A glutamate on one helix of the target, an antibiotic biosynthesis monooxygenase from a Chloroflexota bacterium, lay where the two chains of an antibody Fv met, touched by both VH and VL. Every structure and binding effect described here was predicted by computation, and none was measured.

Target sequence: MYAQVSSITLQPGKVDEWLAITRDAILPAAQERPGFVSALILVDREKHTGIGISIWETEADVDAVASSGFYQEQVAKVAGCLVGTAERQVLEVAIQVRR

Starting Fv, numbered sequentially along each chain: VH: EVKLEESGGGLVQPGGSMKLSCAASGFDDDVNFDNWVRQSPEKGLEWVAEIISVNDDEAIYYAESVKERFTILRDDSKSSVYLQMNSLRAEDTGIYYCSRLRFVSGENGALIMDVWGAGTTVTVSS VL: DIQMTQSPTSLSASVGETVTITCRTSENVYNFLTWYQQKQGKSPQVLVYNAENLLDGVPSRFSGSGSGTQYSLKINSLQPEDFGTYYCQHRFFRPWTFGGGTKLEIK

The predicted pose of the binder on its target:
């Protein structure tokens, strides 16, 4: 499995808007893509920073998120909430533990 | 100066096939969002299909009403996108537009369907 | 699919009047709503994007407002070139559905 990690800085007062768009537009669309497994949305409300983590079955699935234009489409939805640009990484899920 | 131009429309019988072309010029973007939208008196404007092009990769989406009958194809050497329409029905009659999204950056960032061709007419009639 | 209901379907008005066209969505589209103008025989043109942002070059007599499931386009002091058909469209989640249109005619 592979993780996409997106790191962002948010404009003051835009955290809840970012979270609402992510919950109601971005994550539903991501769940329809081939190979989607799960997601975590992390926020630091004091620093106005966020991290979106999505888990995908294969490297091809996570690479297609960007190569298909899907990532760019979703980032455009929240562009008005950001300071600067989003930072994207792709990492292998080496260890995962669930209860 | 950016431009889209549709061609390939005409008269066709029900069950027939037709291929529409959308030729793009003047664009200098790495990611392109191309849409087909049709218009009829009965249904107004109706989104039909989309291709997102990123280098040699693509993602394609269809409206349920045309899924499995219509196919988007792309030819980068001609800067063109095609709509192959099979098993045509009377309800497919209309003016077919291609449209390319433009990204408006900054505080009010958005993807908008700002560039449209003039349209090509498809008539499906016995 | 998100249904888009425009009202009125048609509207007659005189030059200089102010008109308002509404678009109701079947679910929240989070202001991802675009207003288009279409003149007879031409393709649609963007007026307002994200519910309230005027595209560069569009006259300031046009304004958009709304949130949630209700959106409006207002045209102050109508000009002869404003007659035509107006459409709303959302781009929240596929499919990208349009409203049924509002035909604005000269009285």
């Amino acid at each position: 499995m592979y993780a996409q990690v997106s790191s962002i800085t948010l404009q003051p007062g835009k955290v809840d808007e970012w979270l609402a768009i992510t919950r109601d537009a971005i994550l539903p669309a991501a769940q329809e893509r081939p190979g989607f497994v799960s997601a975590l949305i992390l926020v630091d409300r004091e620093k106005h920073t966020g991290i979106g983590i999505s888990i995908w079955e294969t490297e091809a699935d996570v690479d297609a998120v960007a190569s298909s234009g899907f990532y760019q489409e979703q980032v455009a939805k929240v562009a008005g909430c950001l300071v600067g640009t989003a930072e994207r990484q792709v990492l292998e899920v080496a260890i995962q533990v669930r209860r | 100066e950016v431009k889209l131009e549709e061609s390939g429309g005409g008269l066709v019988q029900p069950g027939g096939s037709m291929k529409l072309s959308c030729a793009a010029s003047g664009f200098d973007d790495d990611v392109n969002f191309d849409n087909w939208v049709r218009q009829s008196p009965e249904k107004g404007l109706e989104w039909v299909a989309e291709i997102i092009s990123v280098n040699d990769d693509e993602a394609i989406y269809y409206a349920e009403s045309v899924k499995e009958r219509f196919t988007i194809l792309r030819d980068d050497s001609k800067s063109s996108v095609y709509l192959q329409m099979n098993s045509l029905r009377a309800e497919d009659t209309g003016i077919y537009y291609c449209s390319r999204l433009r990204f408006v950056s900054g505080e009010n960032g958005a993807l908008i369907m700002d560039v449209w061709g003039a349209g090509t007419t498809v008539t499906v009639s016995s | 699919d998100i249904q888009m209901t425009q009202s009125p379907t048609s509207l007659s008005a005189s030059v200089g009047e102010t008109v308002t066209i509404t678009c109701r969505t079947s679910e929240n589209v989070y202001n991802f709503l675009t207003w288009y103008q279409q003149k007879q025989g031409k393709s649609p043109q963007v007026l307002v994007y994200n519910a309230e942002n005027l595209l560069d070059g569009v006259p300031s007599r046009f304004s958009g407002s709304g949130s949630g499931t209700q959106y409006s386009l207002k045209i102050n002091s109508l000009q002869p070139e404003d007659f035509g058909t107006y459409y709303c469209q959302h781009r929240f989640f596929r499919p990208w559905t349009f409203g049924g249109g509002t035909k604005l005619e000269i009285k």

That glutamate, Glu73, formed a salt bridge with VL Arg94 and lay against VH Phe33 and Leu111. CDR-H2 covered target Ser67, Ser68 and Gly69, while VH Phe103 rested on target Ala76. The aromatic VL residues Tyr30, Phe32 and Phe92 met a patch formed by target Ile21, Asp24, Ala25 and Lys77. Each variant was made from the incumbent, the best design so far, and compared with it.

## Variant 1: VH 57 and VL 53

VH D57S + VL N53K scored far below the starting design. Asp57 in CDR-H2 had leaned on target Ser67, whereas Asn53 in CDR-L2 had no steady partner. The swaps removed a negative charge and added a positive one, but the variant could not be placed reliably, and neither could be blamed alone.

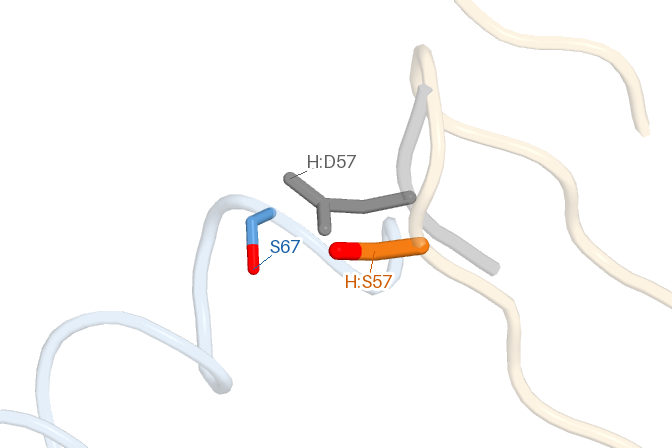
VH D57S beside target Ser67, with the old side chain in gray, the new one in orange and the target in blue. Each close-up shows one of several predicted models, with close polar atoms joined by dashes; the text goes by what most predictions agree on, which may be fewer bonds.

## Variant 2: VH 54

VH V54I ranked worse. Val54 in CDR-H2 had sat against target Ser67. Isoleucine is only one carbon larger, so the fit there may already have been snug, although the new position was too uncertain to show a clash.

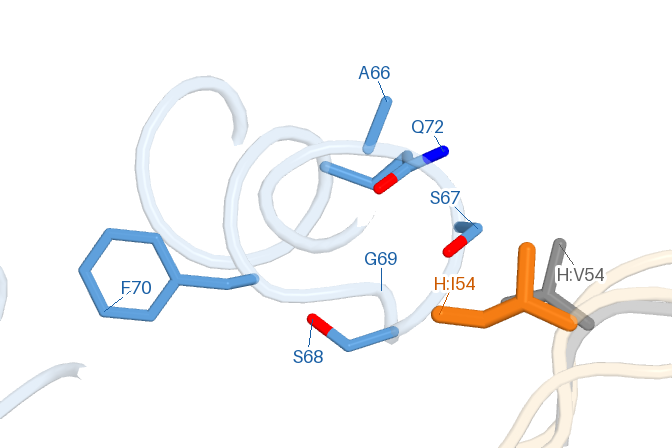
VH V54I, laid onto the incumbent's pose, near target Ala66 through Phe70 and Gln72.

## Variant 3: VL 92 and 93

With VL F92Y + F93Y, the modelled interface deteriorated sharply. In CDR-L3, Phe92 had covered target Asp24 and Ala25 and hydrogen-bonded through its backbone to Lys77, while Phe93 had no consistent contact. Each swap added a hydroxyl, which is costly to bury without a partner, but no dependable structure emerged to test that explanation.

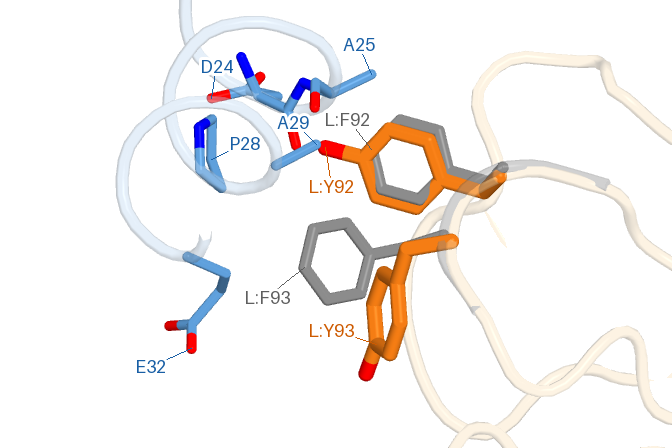
VL F92Y + F93Y, overlaid on the incumbent's pose, with target Asp24, Ala25, Pro28, Ala29 and Glu32.

## Variant 4: VH 57 and VL 32

VH D57V + VL F32Y ranked far worse, and its contacts were unresolved. VL Phe32 in CDR-L1 had nestled against target Ile21 and Lys77, whose hydrocarbon portions plausibly suited a plain ring. The loss of VH Asp57 beside target Ser67 could equally have been responsible.

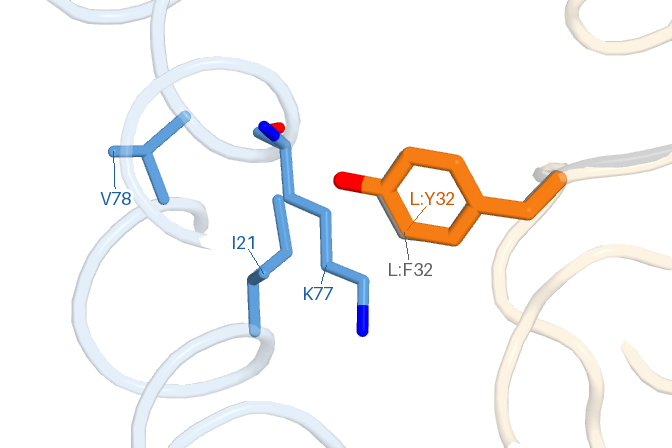
VL F32Y, placed on the incumbent's pose, near target Ile21, Lys77 and Val78.

## Variant 5: VH 57

VH D57E scored below the incumbent. Glutamate kept the charge of the aspartate that had touched target Ser67, but reached one carbon farther. Its placement was uncertain, yet the result suggested that charge alone did not satisfy this position.

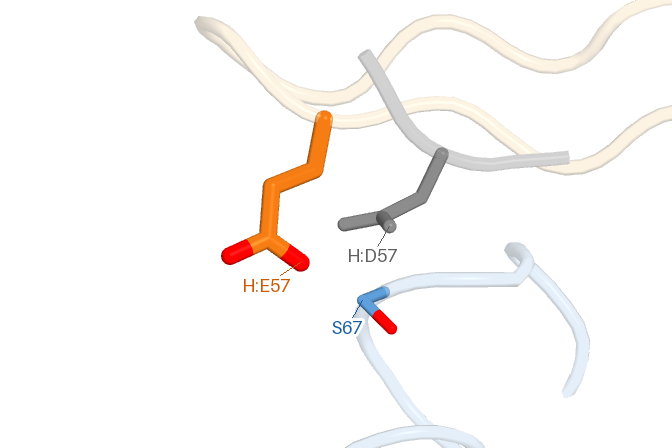
VH D57E next to target Ser67.

## Variant 6: VH 57 and 59

VH D57T + A59L ranked far worse. Asp57 and Ala59 had rested on target Ser67 and Ser68, respectively. Branched replacements might have crowded this close approach of CDR-H2, though the prediction gave no trustworthy arrangement and the two effects could not be separated.

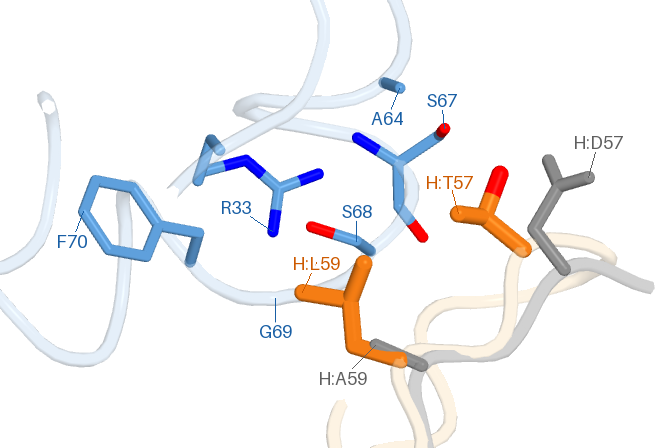
VH D57T + A59L, laid onto the incumbent's pose, with target Arg33, Ala64 and Ser67 through Phe70.

## Variant 7: VH 103

VH F103W scored about level with the incumbent and was not kept. The larger CDR-H3 ring retained the contact with target Ala76 and extended to Ala79, and the backbone of VH Glu107 gained a hydrogen bond to target Gln11. There appeared to be room for tryptophan, but the added contacts brought no clear benefit.

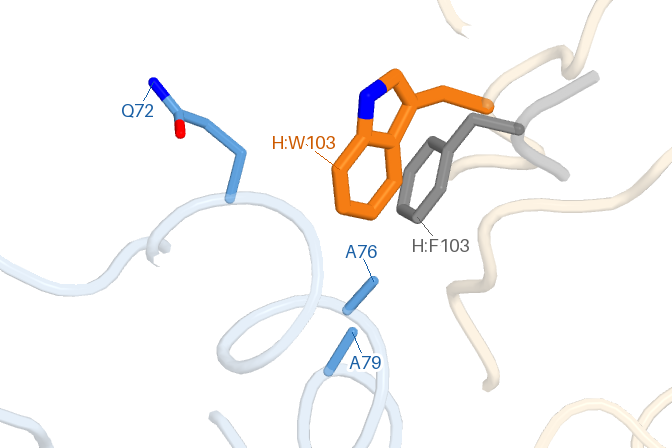
VH F103W alongside target Gln72, Ala76 and Ala79.

## Variant 8: VH 31 and VL 30

VH V31Y + VL Y30N ranked worse. VH Val31 had only grazed target Gln72, while VL Tyr30 had both lain against target Asp24 and hydrogen-bonded to it. Asparagine can form such a bond but lacks the ring's broad surface. With the new geometry unsettled, either that loss or the added bulk in VH could have mattered.

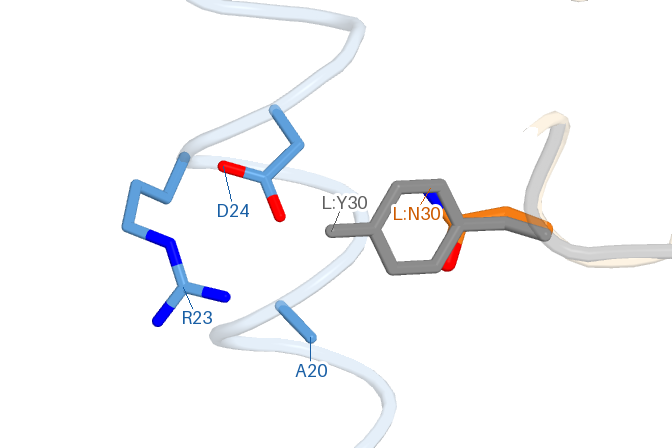
VL Y30N, superimposed on the incumbent's pose, near target Ala20, Arg23 and Asp24.

## Variant 9: VL 93

VL F93Y alone scored below the incumbent. Phe93 had held no steady contact and the tyrosine could not be located reliably, so contacts did not explain the drop. It was smaller than in variant 3, implying that F92Y had added harm there.

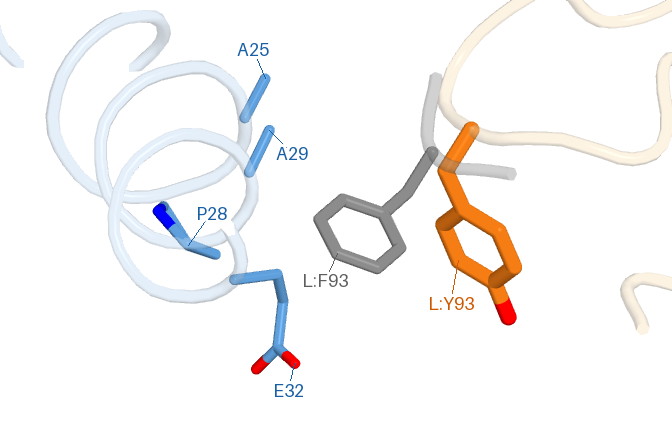
VL F93Y with target Ala25, Pro28, Ala29 and Glu32.

## Variant 10: VL 32

VL F32W made the modelled interface deteriorate greatly. No convincing complex was predicted, but the single swap showed that this position was sensitive. The space against target Ile21 and Lys77 probably fitted phenylalanine better than the larger indole.

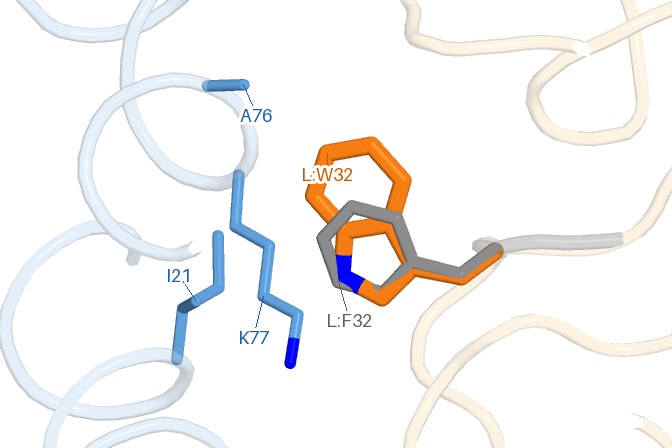
VL F32W, set onto the incumbent's pose, among target Ile21, Ala76 and Lys77.

## Variant 11: VH 113 and VL 92

VH M113E + VL F92K scored far above the starting design and became the incumbent. VL Lys92 preserved the contacts with target Asp24 and Ala25 and the backbone hydrogen bond to Lys77. VH 113 in CDR-H3 had no steady target contact before or after. Elsewhere, VH Phe103 picked up target Gln72, and VH Leu111 left Ala76.

Lysine can pack with its long carbon stem while offering a positive charge, which may have complemented Asp24. No salt bridge was seen there, however, and neither swap was tested alone, so the credit belonged to the pair.

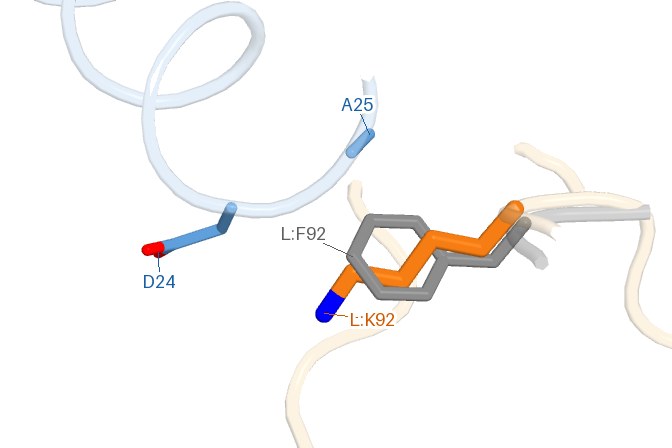
VL F92K beside target Asp24 and Ala25.

## Variant 12: VL 30 and 93

VL Y30K + F93N ranked far worse than the new incumbent. Tyr30 had by now spread across target Ala20, Ile21 and Asp24, still hydrogen-bonding to the aspartate, while Phe93 skimmed Asp24, Ala25 and Lys77. The replacements had no reliable placement. Losing both rings may have outweighed any attraction between another lysine and Asp24.

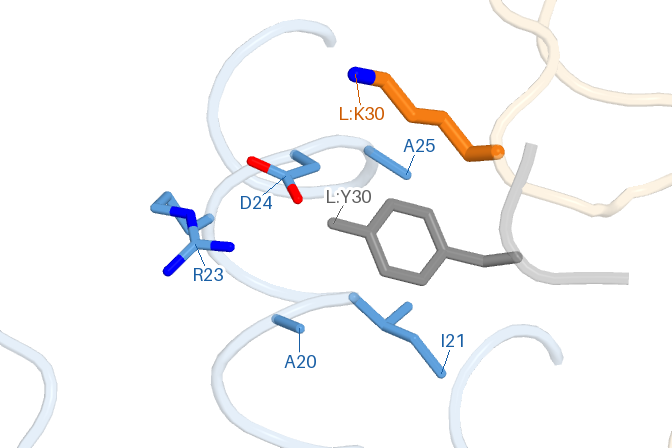
VL Y30K near target Ala20, Ile21, Arg23, Asp24 and Ala25.

## Variant 13: VH 52

With VH I52T, the modelled interface improved, and the swap was carried forward. In the incumbent, Ile52 had only brushed target Ser68, Gly69 and Glu73. Threonine kept the branched shape and hydrogen-bonded to the backbone of Ser68. Small residues leave their backbone accessible, which probably made a short polar side chain more useful here than a loosely fitting hydrophobic one.

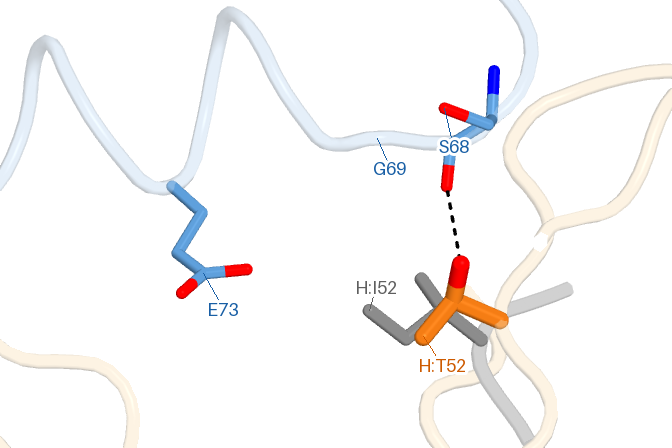
VH I52T with target Ser68, Gly69 and Glu73.

## Variant 14: VH 101

VH L101A ranked better and joined the incumbent. Neither leucine nor alanine made steady contact with the target, so the contacts offered no explanation. A smaller residue near the base of CDR-H3 might have let the loop settle more favorably.

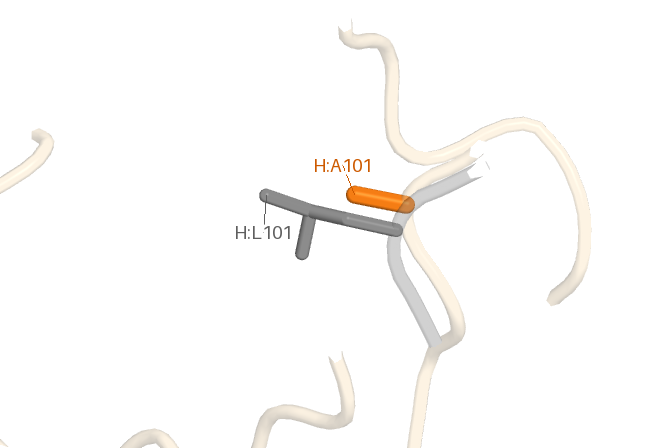
VH L101A, with no target residue close enough to be drawn.

## Variant 15: VL 92 and 94

VL K92M + R94H scored far below the incumbent. Lys92 had lain against target Asp24 and Ala25, and Arg94 had supplied the salt bridge to Glu73. Methionine is uncharged and histidine mostly so, which suggested that CDR-L3 had lost its match to these acidic residues. The structure remained uncertain, as did each swap's share.

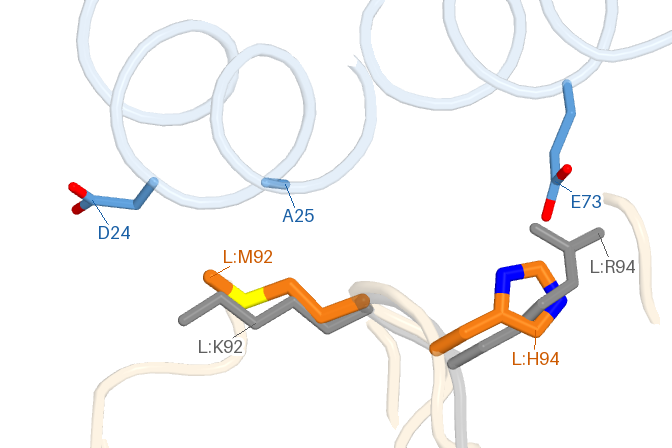
VL K92M + R94H opposite target Asp24, Ala25 and Glu73.

## Variant 16: VH 109 and VL 32

VH G109P + VL F32H ranked far worse. VH Gly109 had lightly touched target Ala76 and Ala79, and proline sat more fully against Ala79. VL His32 kept the contact with target Lys77 but lost Ile21. That fitted a preference for phenylalanine's nonpolar ring, although proline's restriction of the CDR-H3 backbone could also have contributed.

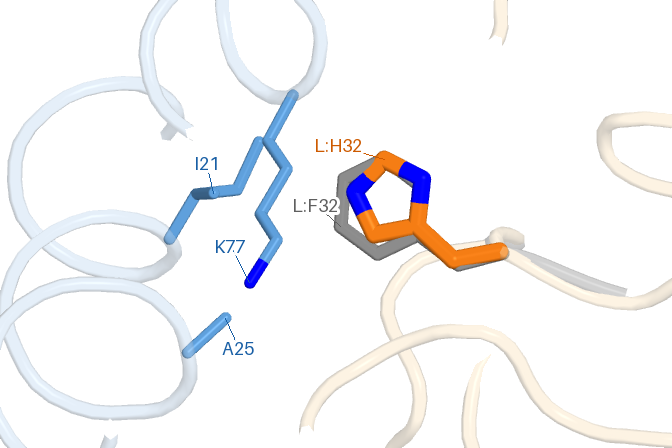
VL F32H near target Ile21, Ala25 and Lys77.

## Variant 17: VH 53

VH S53A left the ranking essentially unchanged, and the incumbent stayed. Both residues made only glancing contact with target Ser67 and Ser68, so the hydroxyl at this position seemed to contribute little.

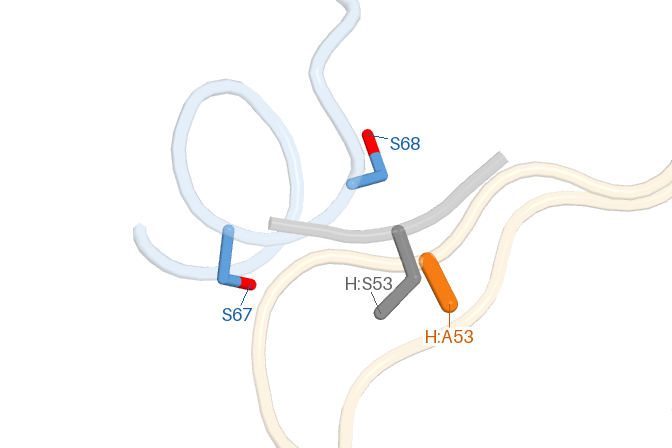
VH S53A beside target Ser67 and Ser68.

## Variant 18: VH 33 and 57

Under VH F33K + D57E, the modelled interface deteriorated steeply. Position 33 in CDR-H1 traded its contact with target Gly69 for a salt bridge to Glu73. Glu57 still touched target Ser67 but lacked the hydrogen bond that Asp57 made in the incumbent.

The hydrogen bonds from VH Thr52 and Val54 to the target backbone also vanished, VH Phe103 left target Ala76, and VH Glu50 came close to the like-charged Glu73. New contacts of VH Val54 with target Gly69 and VH Asn108 with target Val75 did not make up the difference. The added salt bridge was apparently worth less than the network that the pair disturbed.

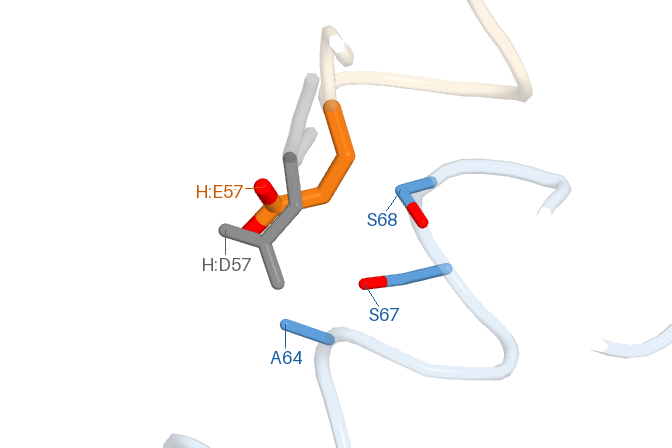
VH D57E with target Ala64, Ser67 and Ser68.

## The resulting design and the target's preferences

The best design was variant 14, carrying VH I52T + L101A + M113E and VL F92K. It ranked far better than the start, and its interface was predicted with confidence.

Final Fv: VH: EVKLEESGGGLVQPGGSMKLSCAASGFDDDVNFDNWVRQSPEKGLEWVAEITSVNDDEAIYYAESVKERFTILRDDSKSSVYLQMNSLRAEDTGIYYCSRARFVSGENGALIEDVWGAGTTVTVSS VL: DIQMTQSPTSLSASVGETVTITCRTSENVYNFLTWYQQKQGKSPQVLVYNAENLLDGVPSRFSGSGSGTQYSLKINSLQPEDFGTYYCQHRKFRPWTFGGGTKLEIK

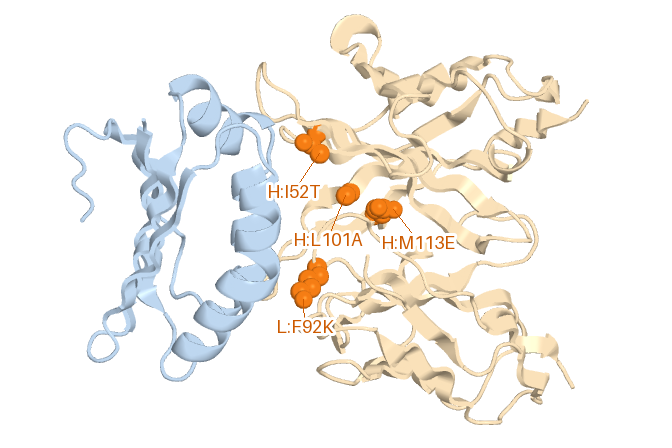
The whole final complex, with the target in pale blue, the binder in pale orange and the side chains that differ from the start as orange spheres.

In VL, the predictions favored aromatic rings in CDR-L1 and positive charges in CDR-L3. Tyr30 covered target Ala20, Ile21 and Asp24, and Phe32 met Ile21 and Lys77. Lys92 lay beside target Asp24, Phe93 rested on Ala25 and Pro28, and Arg94 paired with Glu73.

In VH, they favored compact residues able to hydrogen-bond with the target's serines: Thr52 to the Ser68 backbone, Asp57 to Ser67, and Val54 to Ser67 backbone to backbone. Hydrophobic side chains completed the surface, with Phe33 on target Gly69, Leu111 on Glu73, and Phe103 across Gln72, Glu73 and Ala76. Away from direct contact, alanine was preferred to leucine at VH 101, while VH Glu113 was supported only together with VL Lys92.

The predictions argued against lengthening VH 54 or 57, replacing VL Phe32, putting tyrosine at VL 93, or removing both CDR-L3 charges. Variants lacking VL Tyr30 also ranked worse, though each carried another swap. Overall, predicted binding benefited more from close fit and well-placed polar groups than from larger side chains.